The target was a DUF3168 domain-containing protein from Bacillales.

Target sequence: MIDMLSVIYEKLKTNEVIKAQCGSRIFYYELPETAATDKPFMLIIPMDVPVPVNYGGNTNHSEEYLYQIDVQSHDRKVVKIVQNEIRKELENINLYQQTNGFDEYFNGTKRYVDARRYIGIPFRYQLDTQ

Starting nanobody, numbered sequentially along the chain: QVQLQESGGGLVQPGGSLRLSCAASGFISDNNMMNWVRQAPGEGREWVSSINHDSTLIYYADSVKGRFTIARDNVKNTLYLLMDSLKSDDTAVYYCARSPLGVRRSLDYFESWGQGTQVTVSS

This is the structural model for those sequences.
């Protein structure tokens, strides 16, 4: 069984730009209660149960995944830079940005939120690139 | 920007029920959580419950699970908290606030706090 959250986490954690901006502040599902910080962070949120696809022959890895990845920061440019790197990394594992997303500023807390959704069938690159 | 106004508080006996309302003015993003938070006398703020735009993600603090129900009416732009089986420990000022999706217990990230409504549970 492939743990796709761990696959995504490891790909993003080792990206030098993401590492420089987010450090270890890459979380699943929700921001931990203890994670109050003035630094950028990332949330990886599975949006659906994986959907079976490609019924013609691959019984083990023919599932389409949908993730939302949120990046938050006091600095607008940081959320854009980090999201651009996320998009590049996920394209390498067949997860592609959808056309809809959320781009919001919370003026009371002075935080920018860039939330994008990524969809695809990622298992092939995981096996080939190691 | 978004302004929130709580109402519906009052004095109730243990075991009683109340419905709180939170009326919103302004746009609330589909990627927002709406949250109820309470503050008992002499204590810090405590997260109570959260709901997303289409009511498909609903969360409760353990202390209220099974007794409280969060709901929203997107036509009226109103958030609700239905409180049943009230206990003296539920006495607090209740606030509503918004946050980004996935931020529901980290209160420093909440925005557009209302003025609060007092709930008092005593015999």
């Amino acid at each position: 069984m492939i743990d796709m959250l761990s696959v995504i986490y490891e790909k993003l954690k080792t990206n030098e730009v993401i590492k420089a901006q987010c450090g270890s502040r890459i979380f699943y599902y929700e921001l931990p209660e203890t994670a109050a910080t003035d630094k950028p962070f990332m949330l990886i949120i599975p949006m659906d149960v994986p959907v079976p696809v490609n019924y013609g022959g691959n019984t083990n890895h023919s599932e389409e995944y949908l993730y939302q990845i949120d990046v938050q920061s006091h600095d607008r440019k940081v959320v854009k830079i980090v999201q651009n790197e996320i998009r590049k990394e996920l394209e390498n594992i067949n997860l592609y940005q959808q056309t809809n997303g959320f781009d919001e500023y919370f003026n009371g807390t002075k935080r920018y939120v860039d939330a994008r959704r990524y969809i695809g069938i990622p298992f092939r690159y995981q096996l080939d690139t190691q | 920007q978004v302004q929130l106004q709580e109402s519906g508080g009052g004095l109730v006996q243990p075991g009683g029920s109340l419905r709180l309302s939170c009326a919103a003015s302004g746009f609330i993003s589909d990627n927002n959580m709406m949250n109820w938070v309470r503050q008992a006398p002499g204590e810090g703020r405590e997260w109570v419950s959260s709901i997303n735009h289409d009511s498909t993600l609903i969360y409760y603090a353990d202390s209220v699970k099974g007794r409280f129900t969060i709901a929203r009416d997107n036509v009226k732009n109103t958030l609700y908290l239905l409180m049943d089986s009230l206990k003296s420990d539920d006495t607090a000022v209740y606030y509503c606030a918004r946050s980004p999706l996935g931020v529901r217990r980290s209160l420093d990230y909440f925005e557009s706090w209302g003025q609060g409504t007092q709930v008092t549970v005593s015999s």

Binding was never measured, and every structure and outcome described here is a computed prediction.

The first variant, R104K in CDR3, was expected to be a far weaker binder than the starting design. Arg104 had rested against the target's Glu30 and formed a salt bridge with it, whereas with lysine the nanobody could not be placed with confidence. Since the charge was preserved, the reach or the flat guanidinium group of arginine probably mattered.

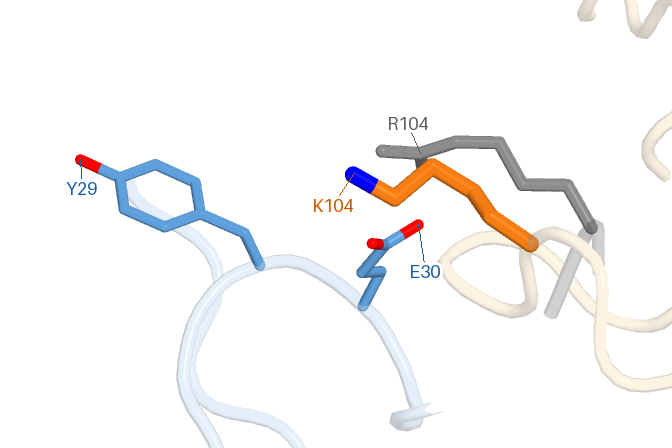
R104K laid onto the earlier pose near Tyr29 and Glu30, with the old side chain gray, the new one orange and target residues blue. In every panel, a dashed line is a polar contact in that particular model; some don't hold up in repeat predictions, and the text doesn't count them.

V103L, one position earlier, also gave a much weaker predicted binder. Val103 had packed against the target's Leu31, and the leucine variant had no reliable pose. Leucine is similarly hydrophobic but longer and branched farther from the backbone, which suggests a problem of shape.

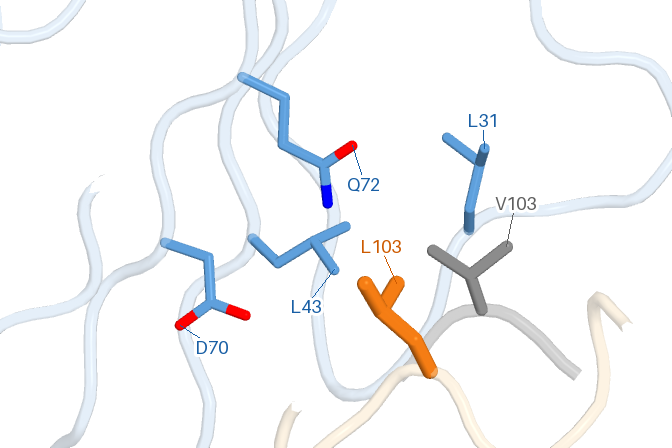
V103L with target residues Leu31, Leu43, Asp70 and Gln72.

Combining N32H in CDR1 with R104Y was expected to weaken binding greatly. The substitutions replaced both the asparagine that hydrogen-bonded to the target's Glu104 and the arginine that paired with its Glu30. No convincing complex emerged, and either change could have been responsible.

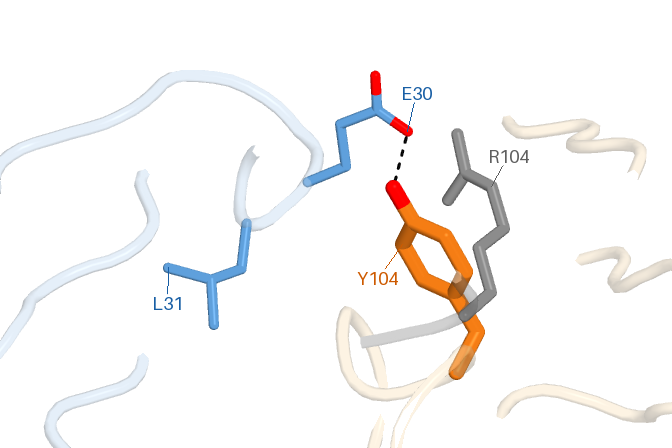
R104Y beside the target's Glu30 and Leu31.

With N32K alone, the nanobody was again predicted to be a far weaker binder. Lysine might seem a natural partner for the target's Glu104, but it left the binding orientation uncertain. Perhaps the long, charged side chain could not reproduce the close hydrogen bond that Asn32 had made there.

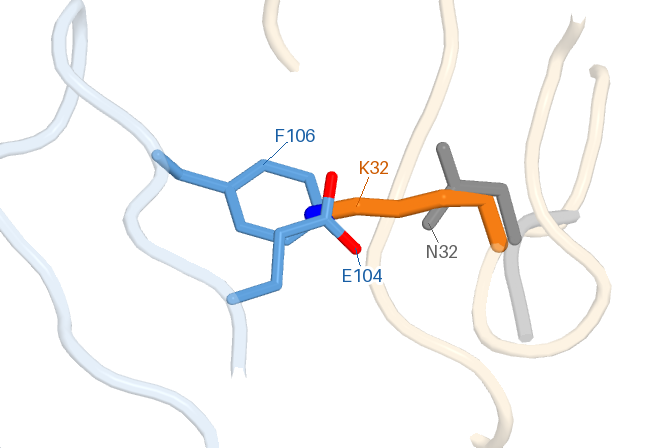
N32K laid onto the earlier pose, near the target's Glu104 and Phe106.

S29M, also in CDR1, brought a large drop in expected binding. Ser29 had only grazed the target's Phe102 and Glu104, yet the methionine variant found no dependable placement. Such light contacts do not explain the loss, although there may have been little room for a larger residue.

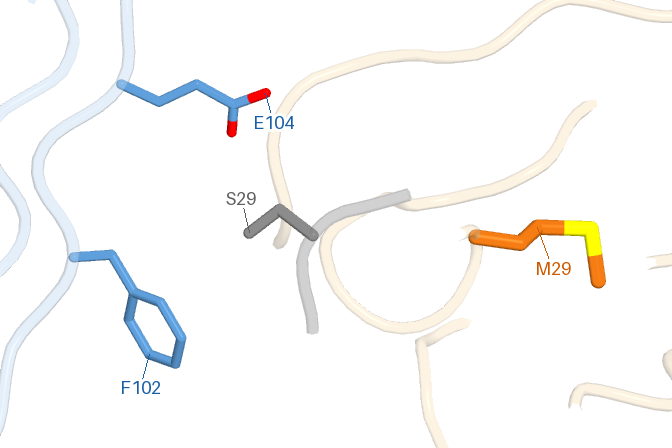
S29M superposed on the earlier pose, with the target's Phe102 and Glu104.

A variant carrying G102L and S106D in CDR3 was expected to be a much weaker binder, so the starting design remained the best so far. Gly102 had made a backbone-to-backbone hydrogen bond with the target's Leu31, while Ser106 had brushed target residues Leu31, Pro32 and Glu33. The new pose was too uncertain to read. Leucine may have crowded the backbone pairing, or aspartate may have been repelled by Glu33, but the two effects were not separated.

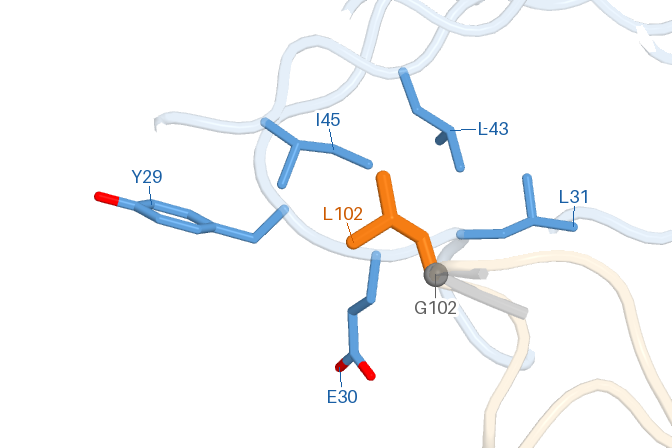
G102L laid onto the earlier pose among the target's Tyr29, Glu30, Leu31, Leu43 and Ile45.

A variant carrying L57R in CDR2 and Y109L in CDR3 was expected to be a far stronger binder and became the best design so far. Leu57 had made no consistent contact, whereas Arg57 reached the backbone of the target's Pro46 with a hydrogen bond. Tyr109 had packed against target residues Leu31, Phe41 and Arg111 and bonded to the Thr37 backbone; the smaller Leu109 lay against Thr37 and Phe41. Nearby, the binder's Asp108 gained a hydrogen bond to Thr37, while its Val103 and Arg104 lost their packing against Leu31 and Glu30, respectively. The gain could reflect the new CDR2 anchor, a better seated CDR3, or both, and both substitutions were carried forward.

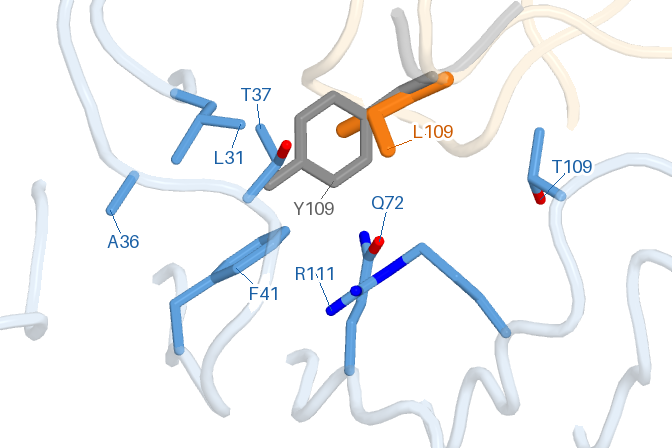
Y109L with target residues including Leu31, Thr37, Phe41 and Arg111.

On that background, E111D in CDR3 produced a stronger predicted binder and was kept. Glu111 had lain against the target's Phe106 and Gly108, with a hydrogen bond to the Gly108 backbone. Asp111 lacked that bond in this model but extended its packing to Thr109. Elsewhere, the binder's Asn31 gained a hydrogen bond to the target's Asp70, and its Arg98 lost a salt bridge to the target's Glu104. The shorter acid may simply have fitted this target loop more snugly.

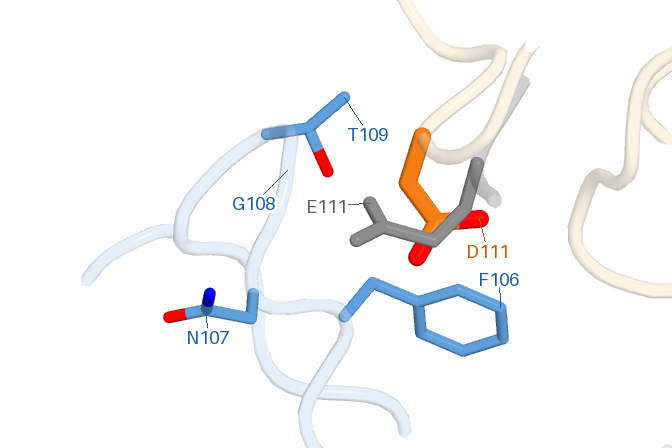
E111D beside the target's Phe106, Asn107, Gly108 and Thr109.

S29Q was expected to make a weaker binder. In the best design so far, Ser29 hydrogen-bonded to the target's Glu104, but Gln29 held no lasting contact. The bond from the binder's Asn31 to Asp70 also disappeared, although its Arg98 and Asp111 recovered the links to target Glu104 and Gly108. As with methionine, the site seemed to prefer a small side chain.

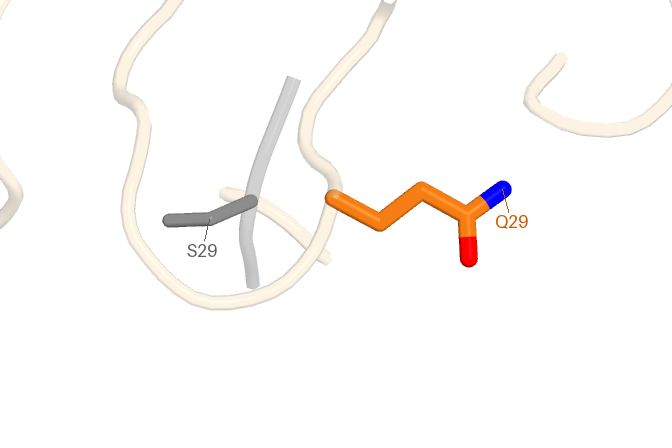
S29Q, with the earlier binder laid onto the new pose and no target residue close enough to draw.

V103I left predicted binding about the same, and valine was retained. By this stage Val103 only skimmed the target's Phe41 and Gln72, and Ile103 packed against Leu31 and Phe41 without evident benefit. Isoleucine shares valine's branching at the beta carbon, which may be why it was tolerated, though leucine had been tried on a different background.

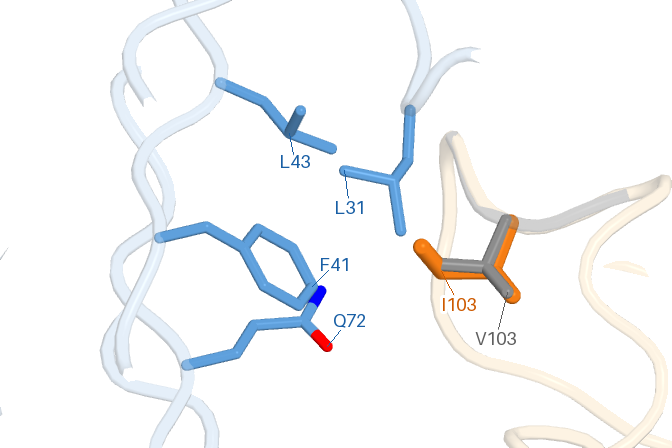
V103I among the target's Leu31, Phe41, Leu43 and Gln72.

The L109S variant was expected to be a far weaker binder. Leu109 had packed against target residues Thr37, Phe41 and Arg111, while serine offered only a hydrogen bond to Arg111. Contacts shifted widely: CDR1 lost interactions with the target's Asp70, Phe102 and Glu104, and gains elsewhere, including contacts with its Arg117 and Met47, did not compensate. Position 109 apparently needed nonpolar bulk, which both leucine and tyrosine could supply.

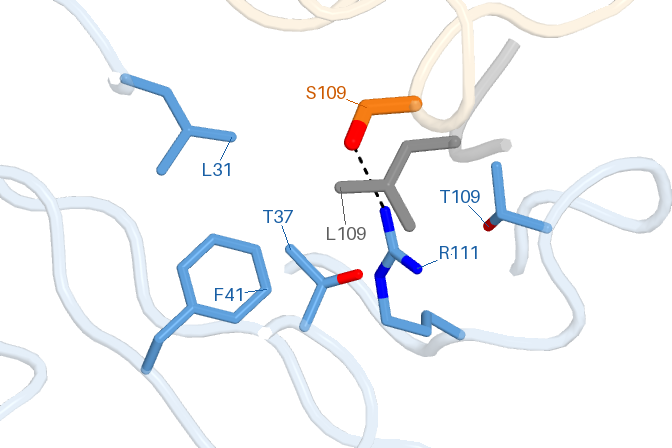
L109S with the target's Leu31, Thr37, Phe41, Thr109 and Arg111.

Predicted binding fell sharply with S29T. Threonine kept a hydroxyl group but made only glancing contact with the target's Glu104, where serine had formed a hydrogen bond. The binder's Asn31 and Asn32 also lost their bonds to target Asp70 and Glu104. Even an added methyl group thus appeared enough to disturb CDR1.

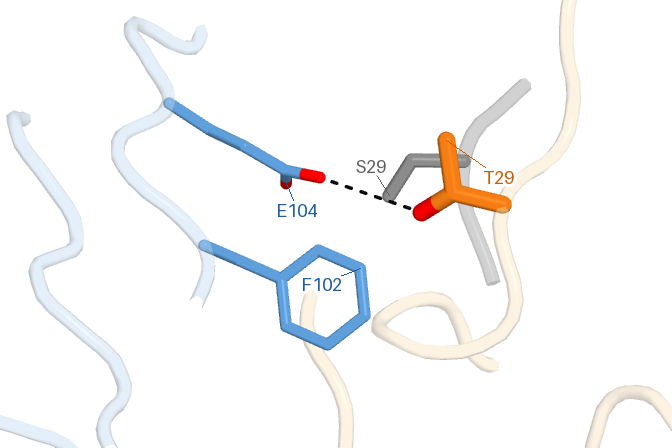
S29T near the target's Phe102 and Glu104.

D111T was likewise expected to give a much weaker binder. Asp111 had nestled against the target's Phe106, Gly108 and Thr109, and with threonine no trustworthy arrangement of the complex was obtained. Loss of the carboxylate, or branching close to the backbone, may have spoiled the fit.

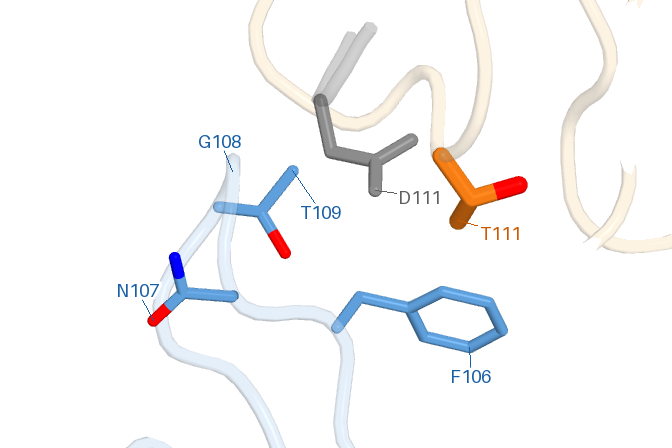
D111T beside target residues Phe106 through Thr109.

With N31F in CDR1, the nanobody was expected to be a stronger binder, and this became the best design so far. Asn31 had hydrogen-bonded to the target's Gln68 and Asp70 and touched Phe102. Phe31 bonded to Gln68 through its backbone and spread across Gln68, Gly101, Phe102, Ala115, Arg116 and Arg117.

Its neighbours adjusted as well. The binder's Asp30 left Phe102 for a salt bridge and a backbone hydrogen bond with Arg117, its Asn32 settled against Phe102, and both Ser29 and Asn32 gave up their bonds to the target's Glu104. Covering this part of the target's strands with an aromatic ring probably outweighed the lost polar contacts.

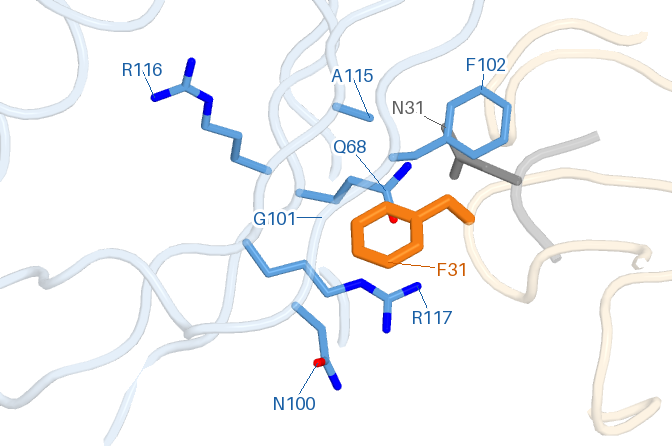
N31F with target residues including Gln68, Phe102, Ala115 and Arg117.

D111Y yielded a weaker predicted binder. In the Phe31 design, Asp111 packed against the target's Phe106 and hydrogen-bonded to the Gly108 backbone; tyrosine kept only the packing. The binder's Pro100 also lost contact with Phe106, while its Gln1 gained it. Taken with the glutamate and threonine results, this suggested that a short acidic side chain suited the site best.

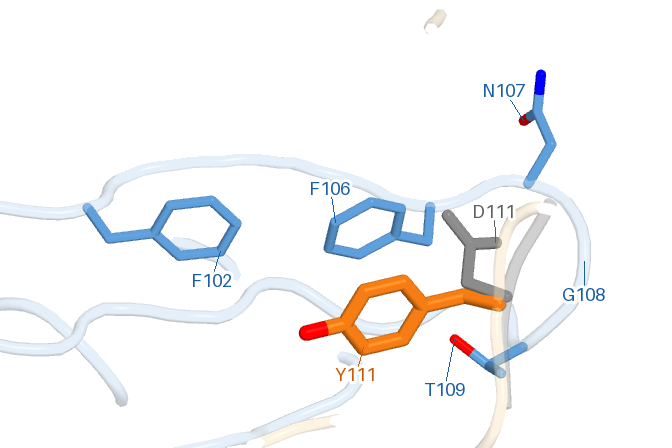
D111Y with the target's Phe102 and Phe106 through Thr109.

Together, F31H and N32L were expected to give an equally strong binder, or nearly so, and were not adopted. His31 preserved most of the phenylalanine's contacts, losing the target's Arg116 but adding a hydrogen bond to its Asn100 backbone. Leu32 touched the target's Phe102, as asparagine had, and also reached Phe106. Another flat ring therefore seemed acceptable at position 31, although opposing effects of the two substitutions could have cancelled.

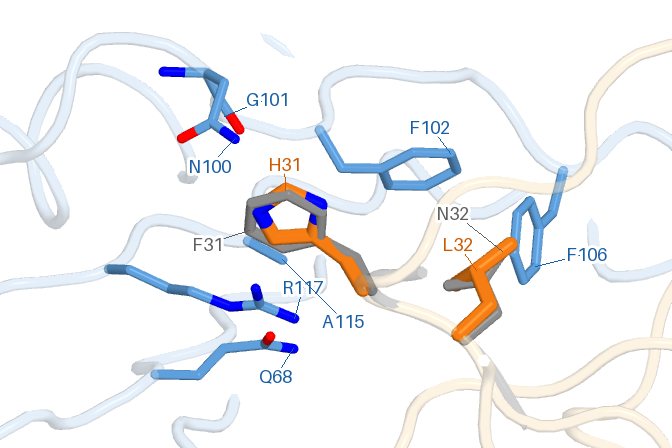
F31H and N32L with target residues including Gln68, Asn100, Phe102, Phe106 and Arg117.

R98L, at the base of CDR3, was expected to make the nanobody a weaker binder. Arg98 had formed a salt bridge with the target's Glu104 and lain against Phe106, and leucine maintained neither contact. The binder's Phe31 also lost its bond to Gln68 and its packing against Arg116, while Arg104 and Arg105 gained contacts with the target's Glu30. Arginine's length and charge probably helped hold this side of the interface together.

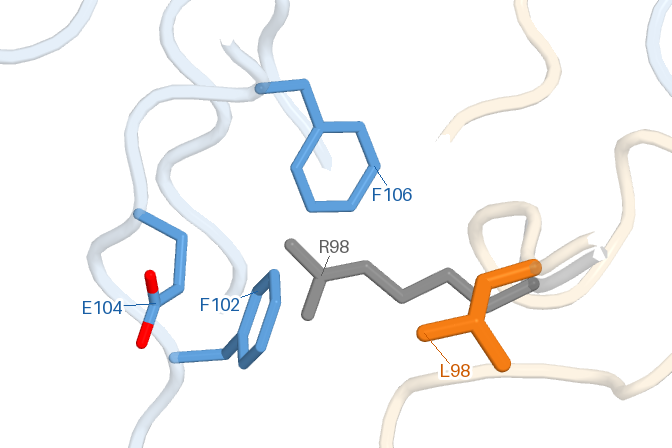
R98L near the target's Phe102, Glu104 and Phe106.

The best design overall carried N31F, L57R, Y109L and E111D. It was expected to be a far stronger binder than the starting nanobody, and its interface was modelled with confidence.

Final sequence: QVQLQESGGGLVQPGGSLRLSCAASGFISDFNMMNWVRQAPGEGREWVSSINHDSTRIYYADSVKGRFTIARDNVKNTLYLLMDSLKSDDTAVYYCARSPLGVRRSLDLFDSWGQGTQVTVSS

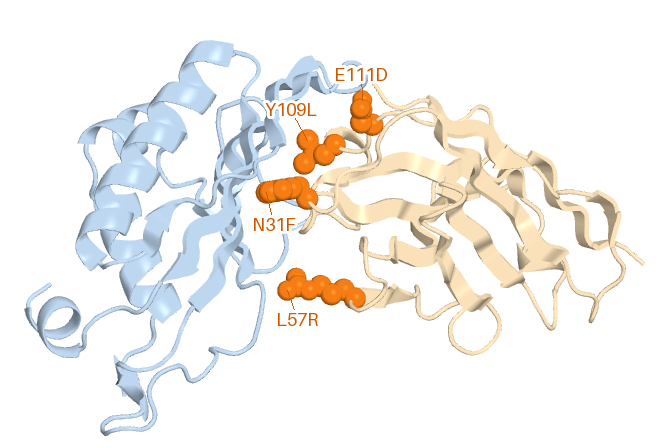
The whole final complex, with the target pale blue, the binder pale orange and the side chains that differ from the start as orange spheres.

For this target, the predictions favored a binder that covered the nonpolar patches on the strands and anchored itself with charged residues around them. They preferred an aromatic ring at binder position 31, over the target's Phe102 and Ala115, and a substantial hydrophobic residue such as leucine at 109, against Phe41. Aspartate suited position 111, beside the target's Phe106 and Gly108, and arginines suited 98 and 104, opposite its Glu104 and Glu30. The binder's Arg57 reached the backbone of target Pro46 and Met47, though its contribution was never separated from that of Leu109.

In CDR3, the favored design also kept Pro100 against the target's Phe106, Leu101 against Ile45 and Met47, and Gly102 paired with the Leu31 backbone, with valine or isoleucine at 103. The predictions argued against enlarging the binder's Ser29, placing lysine at 32 or 104, using leucine at 98 or 103, shrinking 109 to serine, or exchanging the acid at 111 for threonine or tyrosine. Similar chemistry was often not enough, and side-chain length and branching appeared to matter as well.